The starting design is a nanobody that lies against a largely helical surface of an antitoxin from Actinomycetes. Structures and outcomes alike come from a structural model, so they are plausible predictions that no experiment has verified.

Target sequence: MAIFKINPDWEKQLGRAAERAVKSMASDYQTMLDTLAKRYKGRPVSEIKPALQREWKKIGGSITDPELTQYASHISEGIRIQMKTK

Starting nanobody: QVQLVESGGGLVQPGGSLRLSCVASGFGAIVYLGLIMGWFRQAPGKEREGLSLITLFIREPTSYSDSVKGRFTISRDNAKNTVYLQMNSLKPEDTAVYYCVALVFDFDSIEEYWGQGTQVTVSS

Modelled complex:
């Protein structure tokens, strides 16, 4: 990978765009996780995992094991998953 | 391994058009919340210039540098993790190497990836 210097003003603009995107993403993921929790509480993890992965991908992300199984287990048990940003 | 691959560069006459593509590959093997992608360029003897940014999961208004505003359009295909730069009304001053950049967001980090670049030459 070639090393490139970014214009300082554009680098600040890039960081501001990233910050807005992070907050927007957290909201979308929280809504999706809460919806799955209501729909799938008490269901087997094997049923939840493909739904969770599909919905995560629709938002624009990617999730694989072991996180996929961990989150699906929380959903099955009725444990709310809370998305936080820094 | 995560890679960005630009394509679509070449030689074009003034007033012509080109469409650049940037394909982000390897992202399906990692956990992430989202991607921001964008385009930069560097002309000979000049500093690198940021052109535009776009998110792959939400539609947001993007800013363009004044030099390309109204002539260049960034767009995306979320299913393919691909971003395009449609360049119209090209001028000799648009001659540069065009680079794709991706910011990959995880829960507590942001990782930055750059492509190798694609040459665009606008000449009579």
């Amino acid at each position: 990978m070639a090393i490139f210097k970014i214009n300082p003003d554009w680098e600040k603009q890039l960081g501001r765009a990233a910050e807005r995107a992070v907050k927007s993403m957290a909201s979308d993921y929280q809504t999706m996780l809460d919806t799955l929790a209501k729909r799938y509480k008490g269901r087997p993890v094997s049923e939840i995992k493909p739904a969770l992965q599909r919905e995560w991908k629709k938002i624009g992300g990617s999730i694989t094991d072991p996180e996929l199984t961990q989150y699906a287990s929380h959903i099955s048990e009725g444990i709310r998953i809370q998305m936080k940003t820094k | 391994q995560v890679q960005l691959v630009e394509s679509g560069g070449g030689l074009v006459q003034p007033g012509g058009s080109l469409r650049l593509s940037c394909v982000a590959s390897g992202f399906g093997a990692i956990v992430y919340l989202g991607l921001i992608m964008g385009w930069f360029r560097q002309a000979p003897g000049k500093e690198r210039e940021g052109l535009s940014l776009i998110t792959l999961f939400i539609r947001e208004p993007t800013s363009y540098s004044d030099s390309v505003k109204g002539r260049f359009t960034i767009s995306r295909d979320n299913a393919k993790n691909t971003v395009y730069l449609q360049m119209n009304s090209l001028k000799p001053e648009d001659t540069a190497v065009y680079y794709c950049v991706a910011l990959v967001f995880d829960f507590d980090s942001i990782e930055e990836y750059w492509g190798q670049g694609t040459q665009v030459t606008v000449s009579s």

Residues are numbered sequentially along each chain, without an antibody scheme. In the binder's CDR1, Tyr32 forms backbone hydrogen bonds with target Trp56 and Ser62, while Leu33 nestles against target Tyr29, Trp56 and Met83. Binder Phe57 (CDR2) and Phe105 (CDR3) cover the helix around target Met25, and the framework meets the target's N-terminal stretch.

Does L35I/F107L strengthen binding to the target? Binder Leu35, in CDR1, has no lasting contact, while Phe107, in CDR3, rests on target Trp56 and Tyr71.

Yes, predicted binding strengthens, and this mutant becomes the current lead. Ile35 still has no partner, and Leu107 only grazes the two rings. The contacts do not explain the gain, and neither mutation can be credited alone.

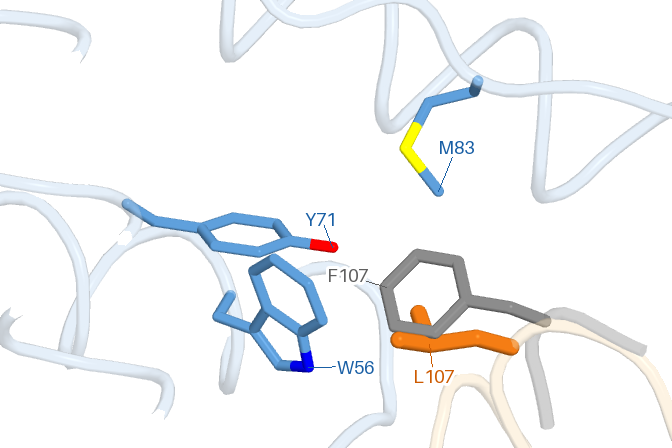
F107L beside target Trp56, Tyr71 and Met83, with the old side chain gray, the new one orange and target residues blue. Throughout, dashed lines are the polar contacts of just the one model drawn; the description keeps to bonds found in a majority of the models.

Does the L33H/G34A mutant lose affinity? Binder Leu33 packs against target Tyr29, Trp56 and Met83, and neighboring Gly34 skims target Met25, Gly60 and Gly61.

Yes, much of the predicted affinity is lost, and no reliable bound arrangement emerges. Polar histidine may suit this hydrophobic patch poorly, or alanine may crowd the loop.

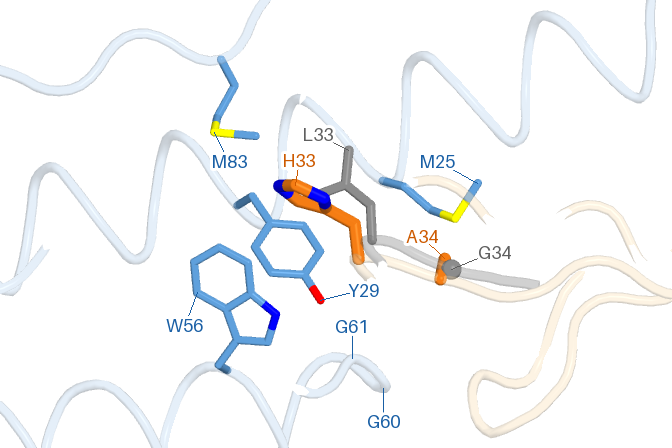
L33H/G34A among target Met25, Tyr29, Trp56, Gly60, Gly61 and Met83.

If we make Y32K, removing the CDR1 ring that lies on target Gly61 and Ser62, do we lose affinity?

No, modelled affinity is kept, and the current lead stays. Lys32 retains both backbone hydrogen bonds and adds a bond to target Thr64, while binder Ile30 loses its bond to target Ser62. These changes may offset each other.

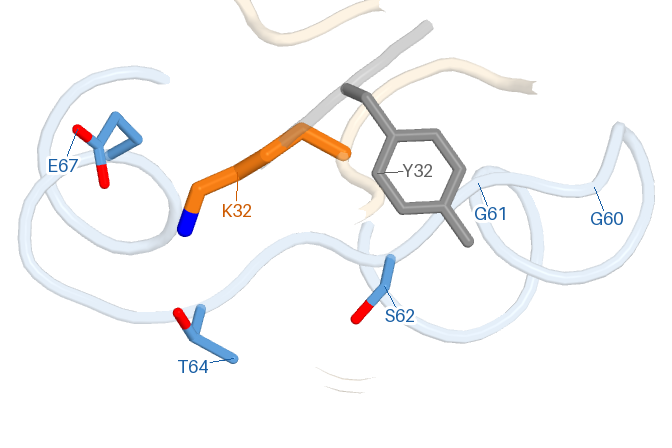
Y32K near target Gly61, Ser62, Thr64 and Glu67.

How does Y32R, replacing that same ring over target Gly61 and Ser62, change binding?

It leaves predicted binding as is. Arg32 keeps the backbone bonds and forms a salt bridge with target Glu67. Binder Ile58 gains a backbone bond to target Ile59, but binder Ile30 again loses its bond. The salt bridge may merely compensate for lost packing.

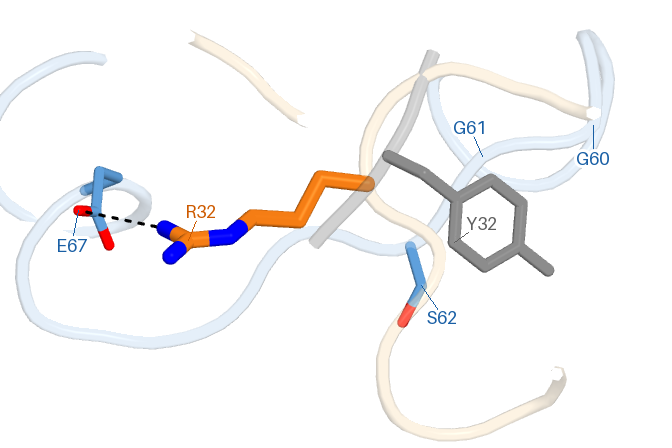
Y32R near target Gly60, Gly61, Ser62 and Glu67.

Quick check on Y32M/L103Y, where binder Tyr32 covers target Gly61 and Ser62 and CDR3's Leu103 meets target Leu14: gain, loss, or wash?

A predicted loss. Both new residues keep the old contacts, leaving the cause unclear. Since position 32 accepts other long side chains, the bulkier, more polar Tyr103 is a reasonable but unproven suspect.

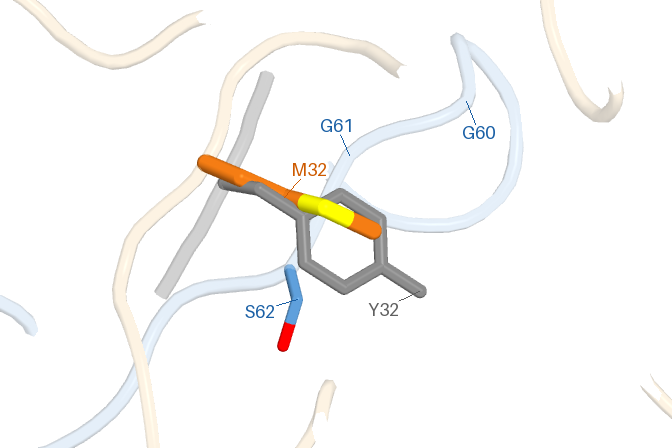
Y32M beside target Gly60, Gly61 and Ser62.

Is L33E, at the CDR1 leucine lodged against target Tyr29, Trp56 and Met83, likely to strengthen binding?

No, it is predicted to weaken binding severely, with no convincing placement on the target. Burying a carboxylate among these hydrophobic side chains probably costs too much in lost hydration.

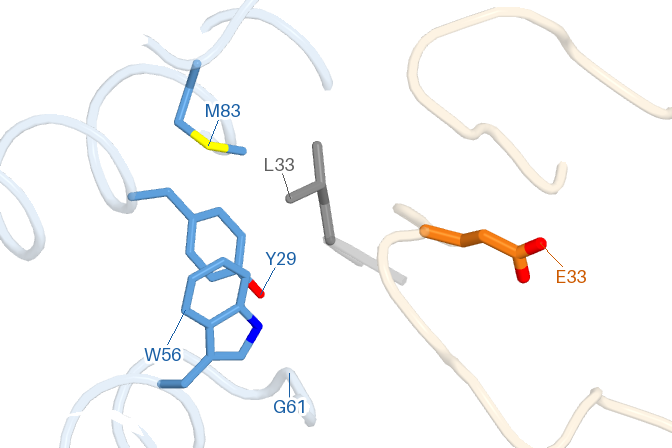
L33E with target Tyr29, Trp56, Gly61 and Met83.

Does L33I strengthen binding? Besides packing into that patch, binder Leu33 makes a backbone hydrogen bond to target Tyr29.

No, modelled binding probably gets weaker. Ile33 keeps these contacts and also reaches target Met25, so no missing contact explains it. Branching close to the backbone may fit less comfortably than leucine's shape.

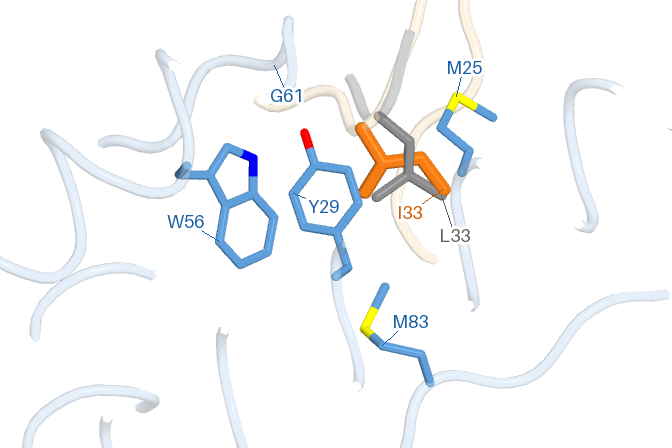
L33I among target Met25, Tyr29, Trp56 and Met83.

Does the CDR3 mutant F105Y/E112F lose affinity? Binder Phe105 sits on target Ala18, Val22 and Met25, and binder Glu112 leans on target Ile6.

Yes, predicted affinity drops sharply, and the complex cannot be modelled with confidence. The added hydroxyl may be unwelcome on a nonpolar helix face, though Phe112 could also be responsible.

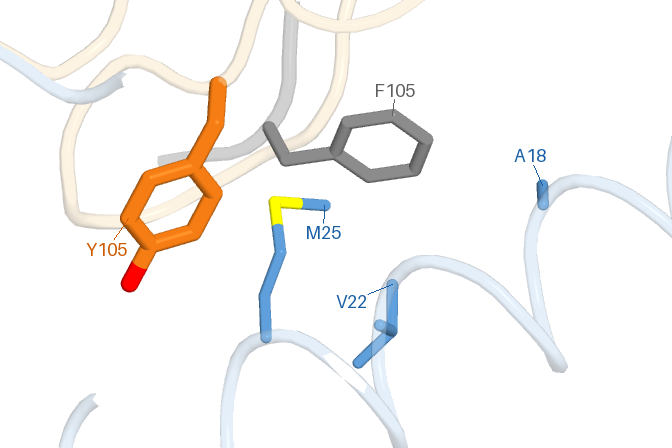
F105Y, overlaid on the earlier design's pose, with target Ala18, Val22 and Met25.

If we make E112Y alone, changing the binder glutamate that touches target Ile6, do we lose affinity?

Yes, computed affinity falls. Tyr112 lies against target Leu14 instead, suggesting that a large ring disturbs the fit of the target's N-terminal stretch.

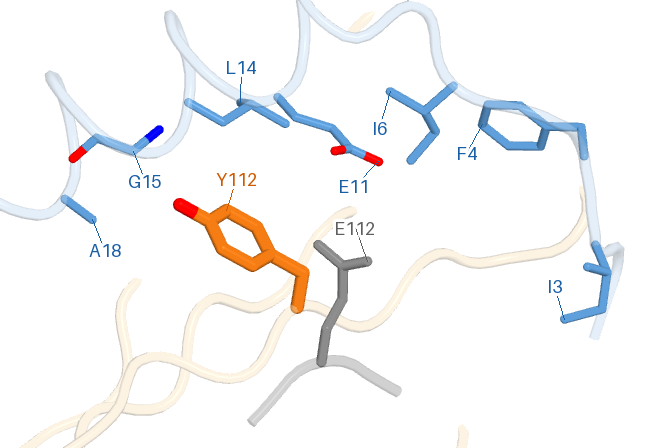
E112Y near target Phe4, Ile6, Glu11 and Leu14.

Briefly, what does Y32P do to binding, given that binder Tyr32 bonds to target Trp56 and Ser62 and covers target Gly61?

It erodes predicted binding. Pro32 keeps the backbone bonds but loses the packing, and binder Val31 replaces Ile30 in bonding to target Ser62. Unlike lysine or arginine, proline offers no new side-chain contact in return, and it may strain CDR1.

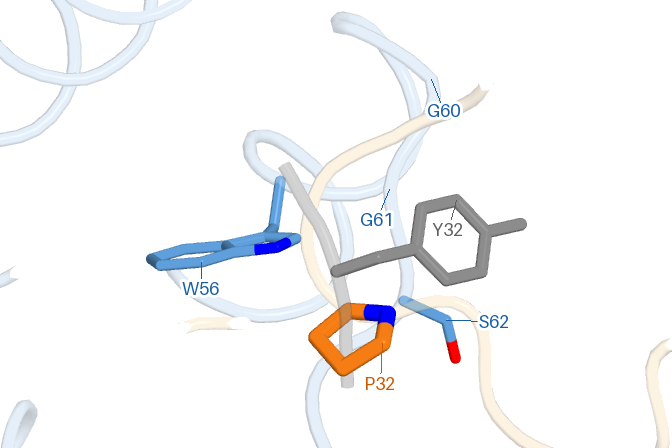
Y32P beside target Trp56, Gly60, Gly61 and Ser62.

Gain, loss, or wash for F57L/E112A? In the current lead, CDR2's Phe57 rests on target Gly60, and CDR3's Glu112 on target Ile6.

A loss, by prediction. Leu57 meets target Met25, while Ala112 has no stable partner. Smaller side chains may cover less of the target, but the two effects cannot be separated.

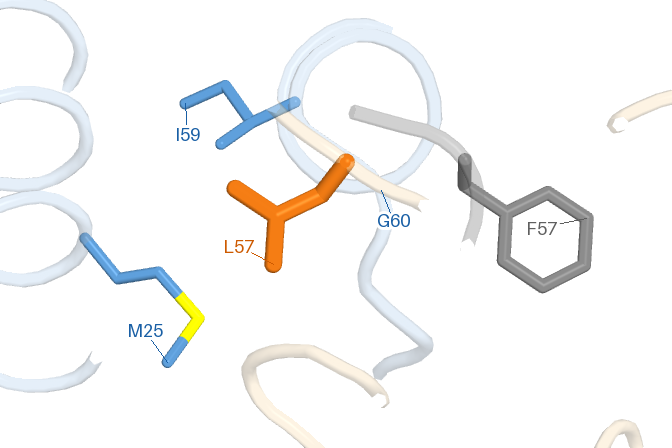
F57L near target Met25, Ile59 and Gly60.

Is I36L, at a CDR1 residue that presses on target Ala18, likely to strengthen binding?

No, it is expected to be neutral. Leu36 only brushes that alanine, suggesting that close packing here contributes little.

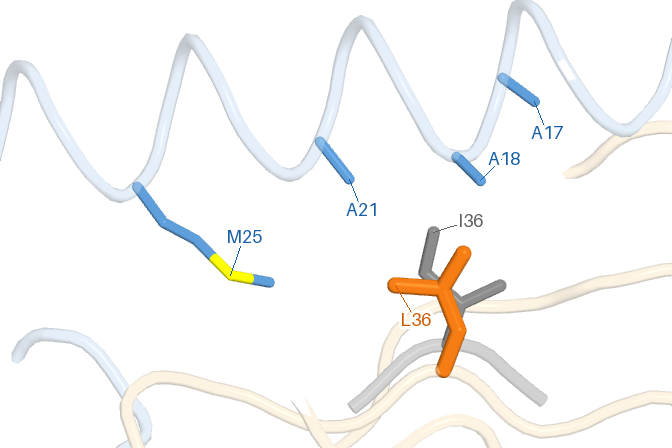
I36L facing target Ala17, Ala18, Ala21 and Met25.

Does D106L, at a CDR3 aspartate with no persistent target contact, strengthen binding?

Yes, predicted binding strengthens greatly, and D106L joins L35I/F107L in the current lead. Leu106 has no steady contact either, although binder Ile58 gains a backbone hydrogen bond to target Ile59. The benefit is presumably indirect: leucine may favor a better loop shape, or remove an awkward charge between the binder's hydrophobic Phe105 and Leu107.

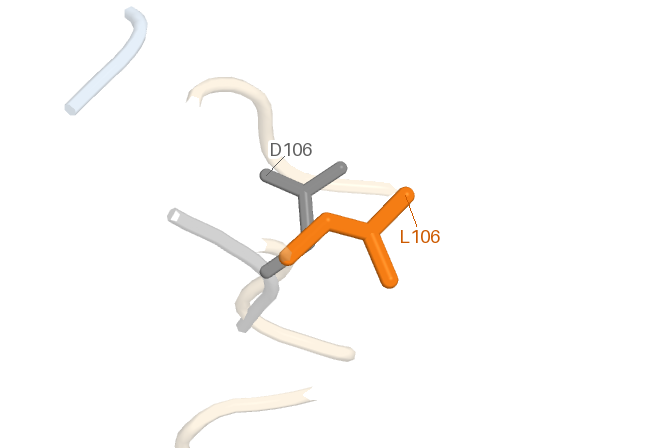
D106L, with no target residue close enough to be drawn.

Does the Y32N/L56K mutant lose affinity? Binder Tyr32 lies over target Gly61 and Ser62, and CDR2's Leu56 just reaches target Gly60.

Yes, modelled affinity is lost. Asn32 retains the backbone bonds without the packing, Lys56 stays in marginal contact, and binder Gly28 gains a backbone bond to target Ser62. Either the missing ring or the added charge could be to blame.

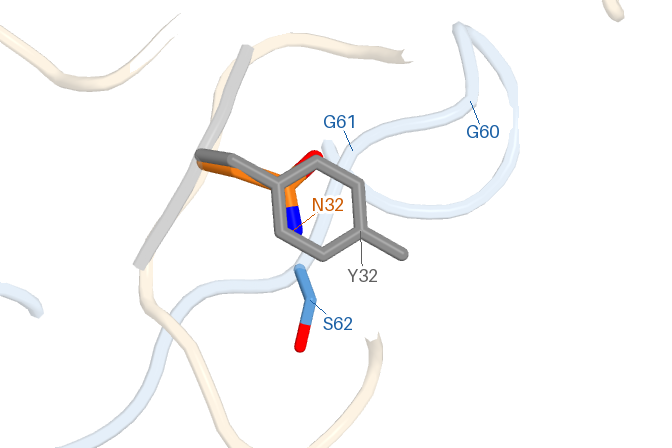
Y32N beside target Gly60, Gly61 and Ser62.

If we make P61I, at a CDR2 proline that scarcely reaches target Ala21, do we lose affinity?

No, we are predicted to gain it, and the mutation is carried into the current lead. Ile61 now packs against that alanine. The closer contact could help, as could freeing the backbone from proline's constraint.

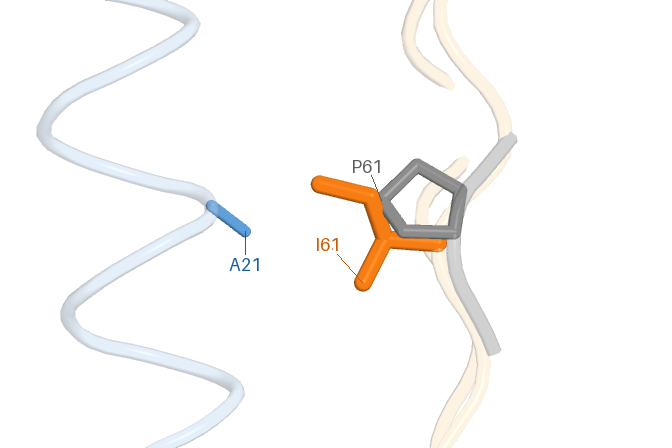
P61I opposite target Ala21.

In short, how does I58F change binding? Binder Ile58, in CDR2, lies against target Lys58 and Ile59 and shares a backbone hydrogen bond with the latter.

Predicted binding is about unchanged, so isoleucine stays. Phe58 spreads over target Ser24, Met25, Asp28 and Ile59 but lacks the backbone bond, and binder Phe57 shifts from target Ala21 and Met25 to Gly60. The ring seems to trade one set of contacts for another.

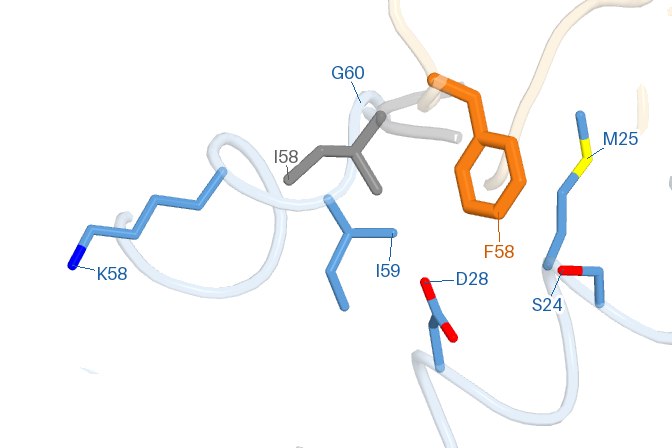
I58F among target Ser24, Met25, Asp28, Lys58, Ile59 and Gly60.

Quick check on E112R, with binder Glu112 now hydrogen-bonded to target Asn7: gain, loss, or wash?

A predicted wash. Arg112 gives up that bond and only skims target Ile6 and Asp9, so neither the bond nor the negative charge appears essential.

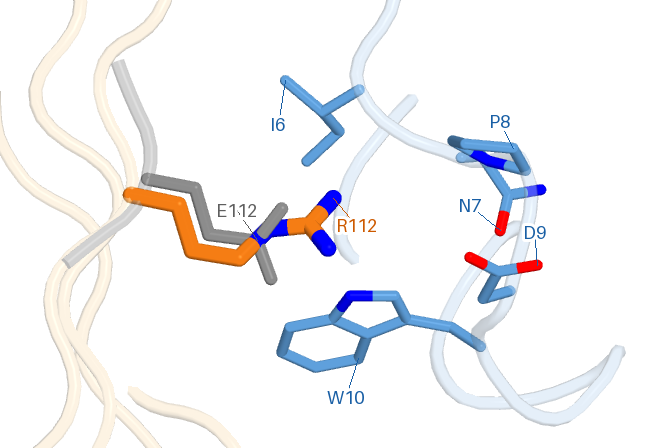
E112R near target Ile6, Asn7, Pro8, Asp9 and Trp10.

Is I61T, replacing the CDR2 isoleucine set against target Ala21, likely to strengthen binding?

No, it is computed to be neutral. Thr61 hardly meets the alanine, binder Gly50 gains a backbone bond to target Gln13, and binder Leu103 leaves target Ile6. Since threonine does about as well, the earlier gain may owe more to removing proline than to hydrophobic packing.

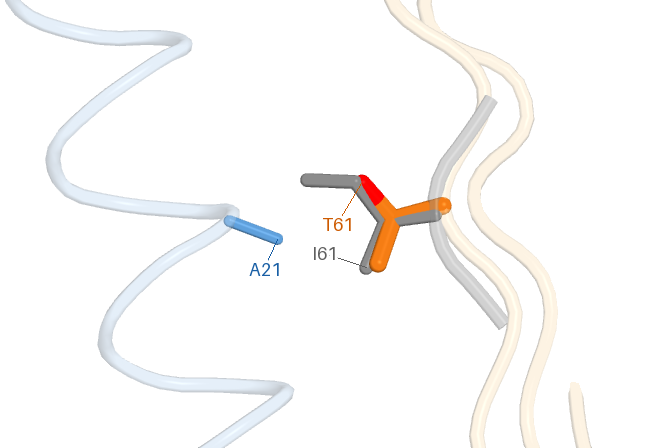
I61T opposite target Ala21.

The best design overall carries L35I/P61I/D106L/F107L. It is predicted to bind far better than the start, with a confidently modelled interface.

Final nanobody: QVQLVESGGGLVQPGGSLRLSCVASGFGAIVYLGIIMGWFRQAPGKEREGLSLITLFIREITSYSDSVKGRFTISRDNAKNTVYLQMNSLKPEDTAVYYCVALVFLLDSIEEYWGQGTQVTVSS

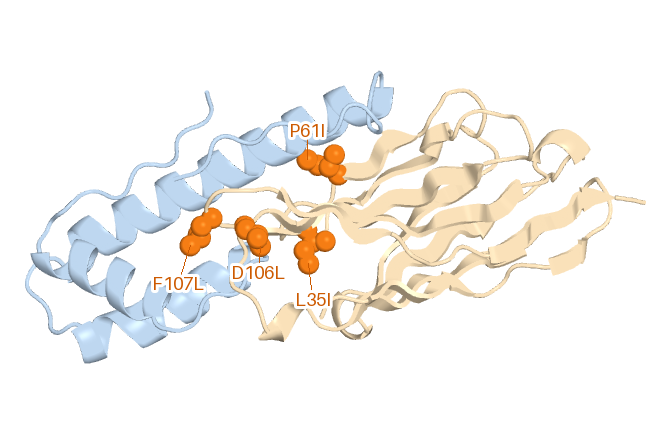
The final complex, with the target pale blue, the binder pale orange and side chains that differ from the start as orange spheres.

The predictions favor a mostly hydrophobic interface secured by backbone hydrogen bonds. Leucine is preferred at binder position 33, against target Met25, Tyr29, Trp56 and Met83. Binder Phe57, Leu103 and Phe105 cover nonpolar target surface and seem worth keeping, though each is changed only in a double mutant. In the final model, binder Leu107 packs against target Trp56, Glu67 and Tyr71, and the backbones of binder residues 32, 58 and 107 bond to target Ser62, Ile59 and Ala2, respectively.

Residues with little or no contact also count: the model prefers leucine to aspartate at binder position 106, and isoleucine or threonine to proline at 61. Binder position 32 accepts tyrosine, lysine or arginine, 36 isoleucine or leucine, 58 isoleucine or phenylalanine, and 112 glutamate or arginine. The predictions disfavor a negative charge at 33, proline at 32 and tyrosine at 112, and, less certainly, histidine or isoleucine at 33 and tyrosine at 103 or 105.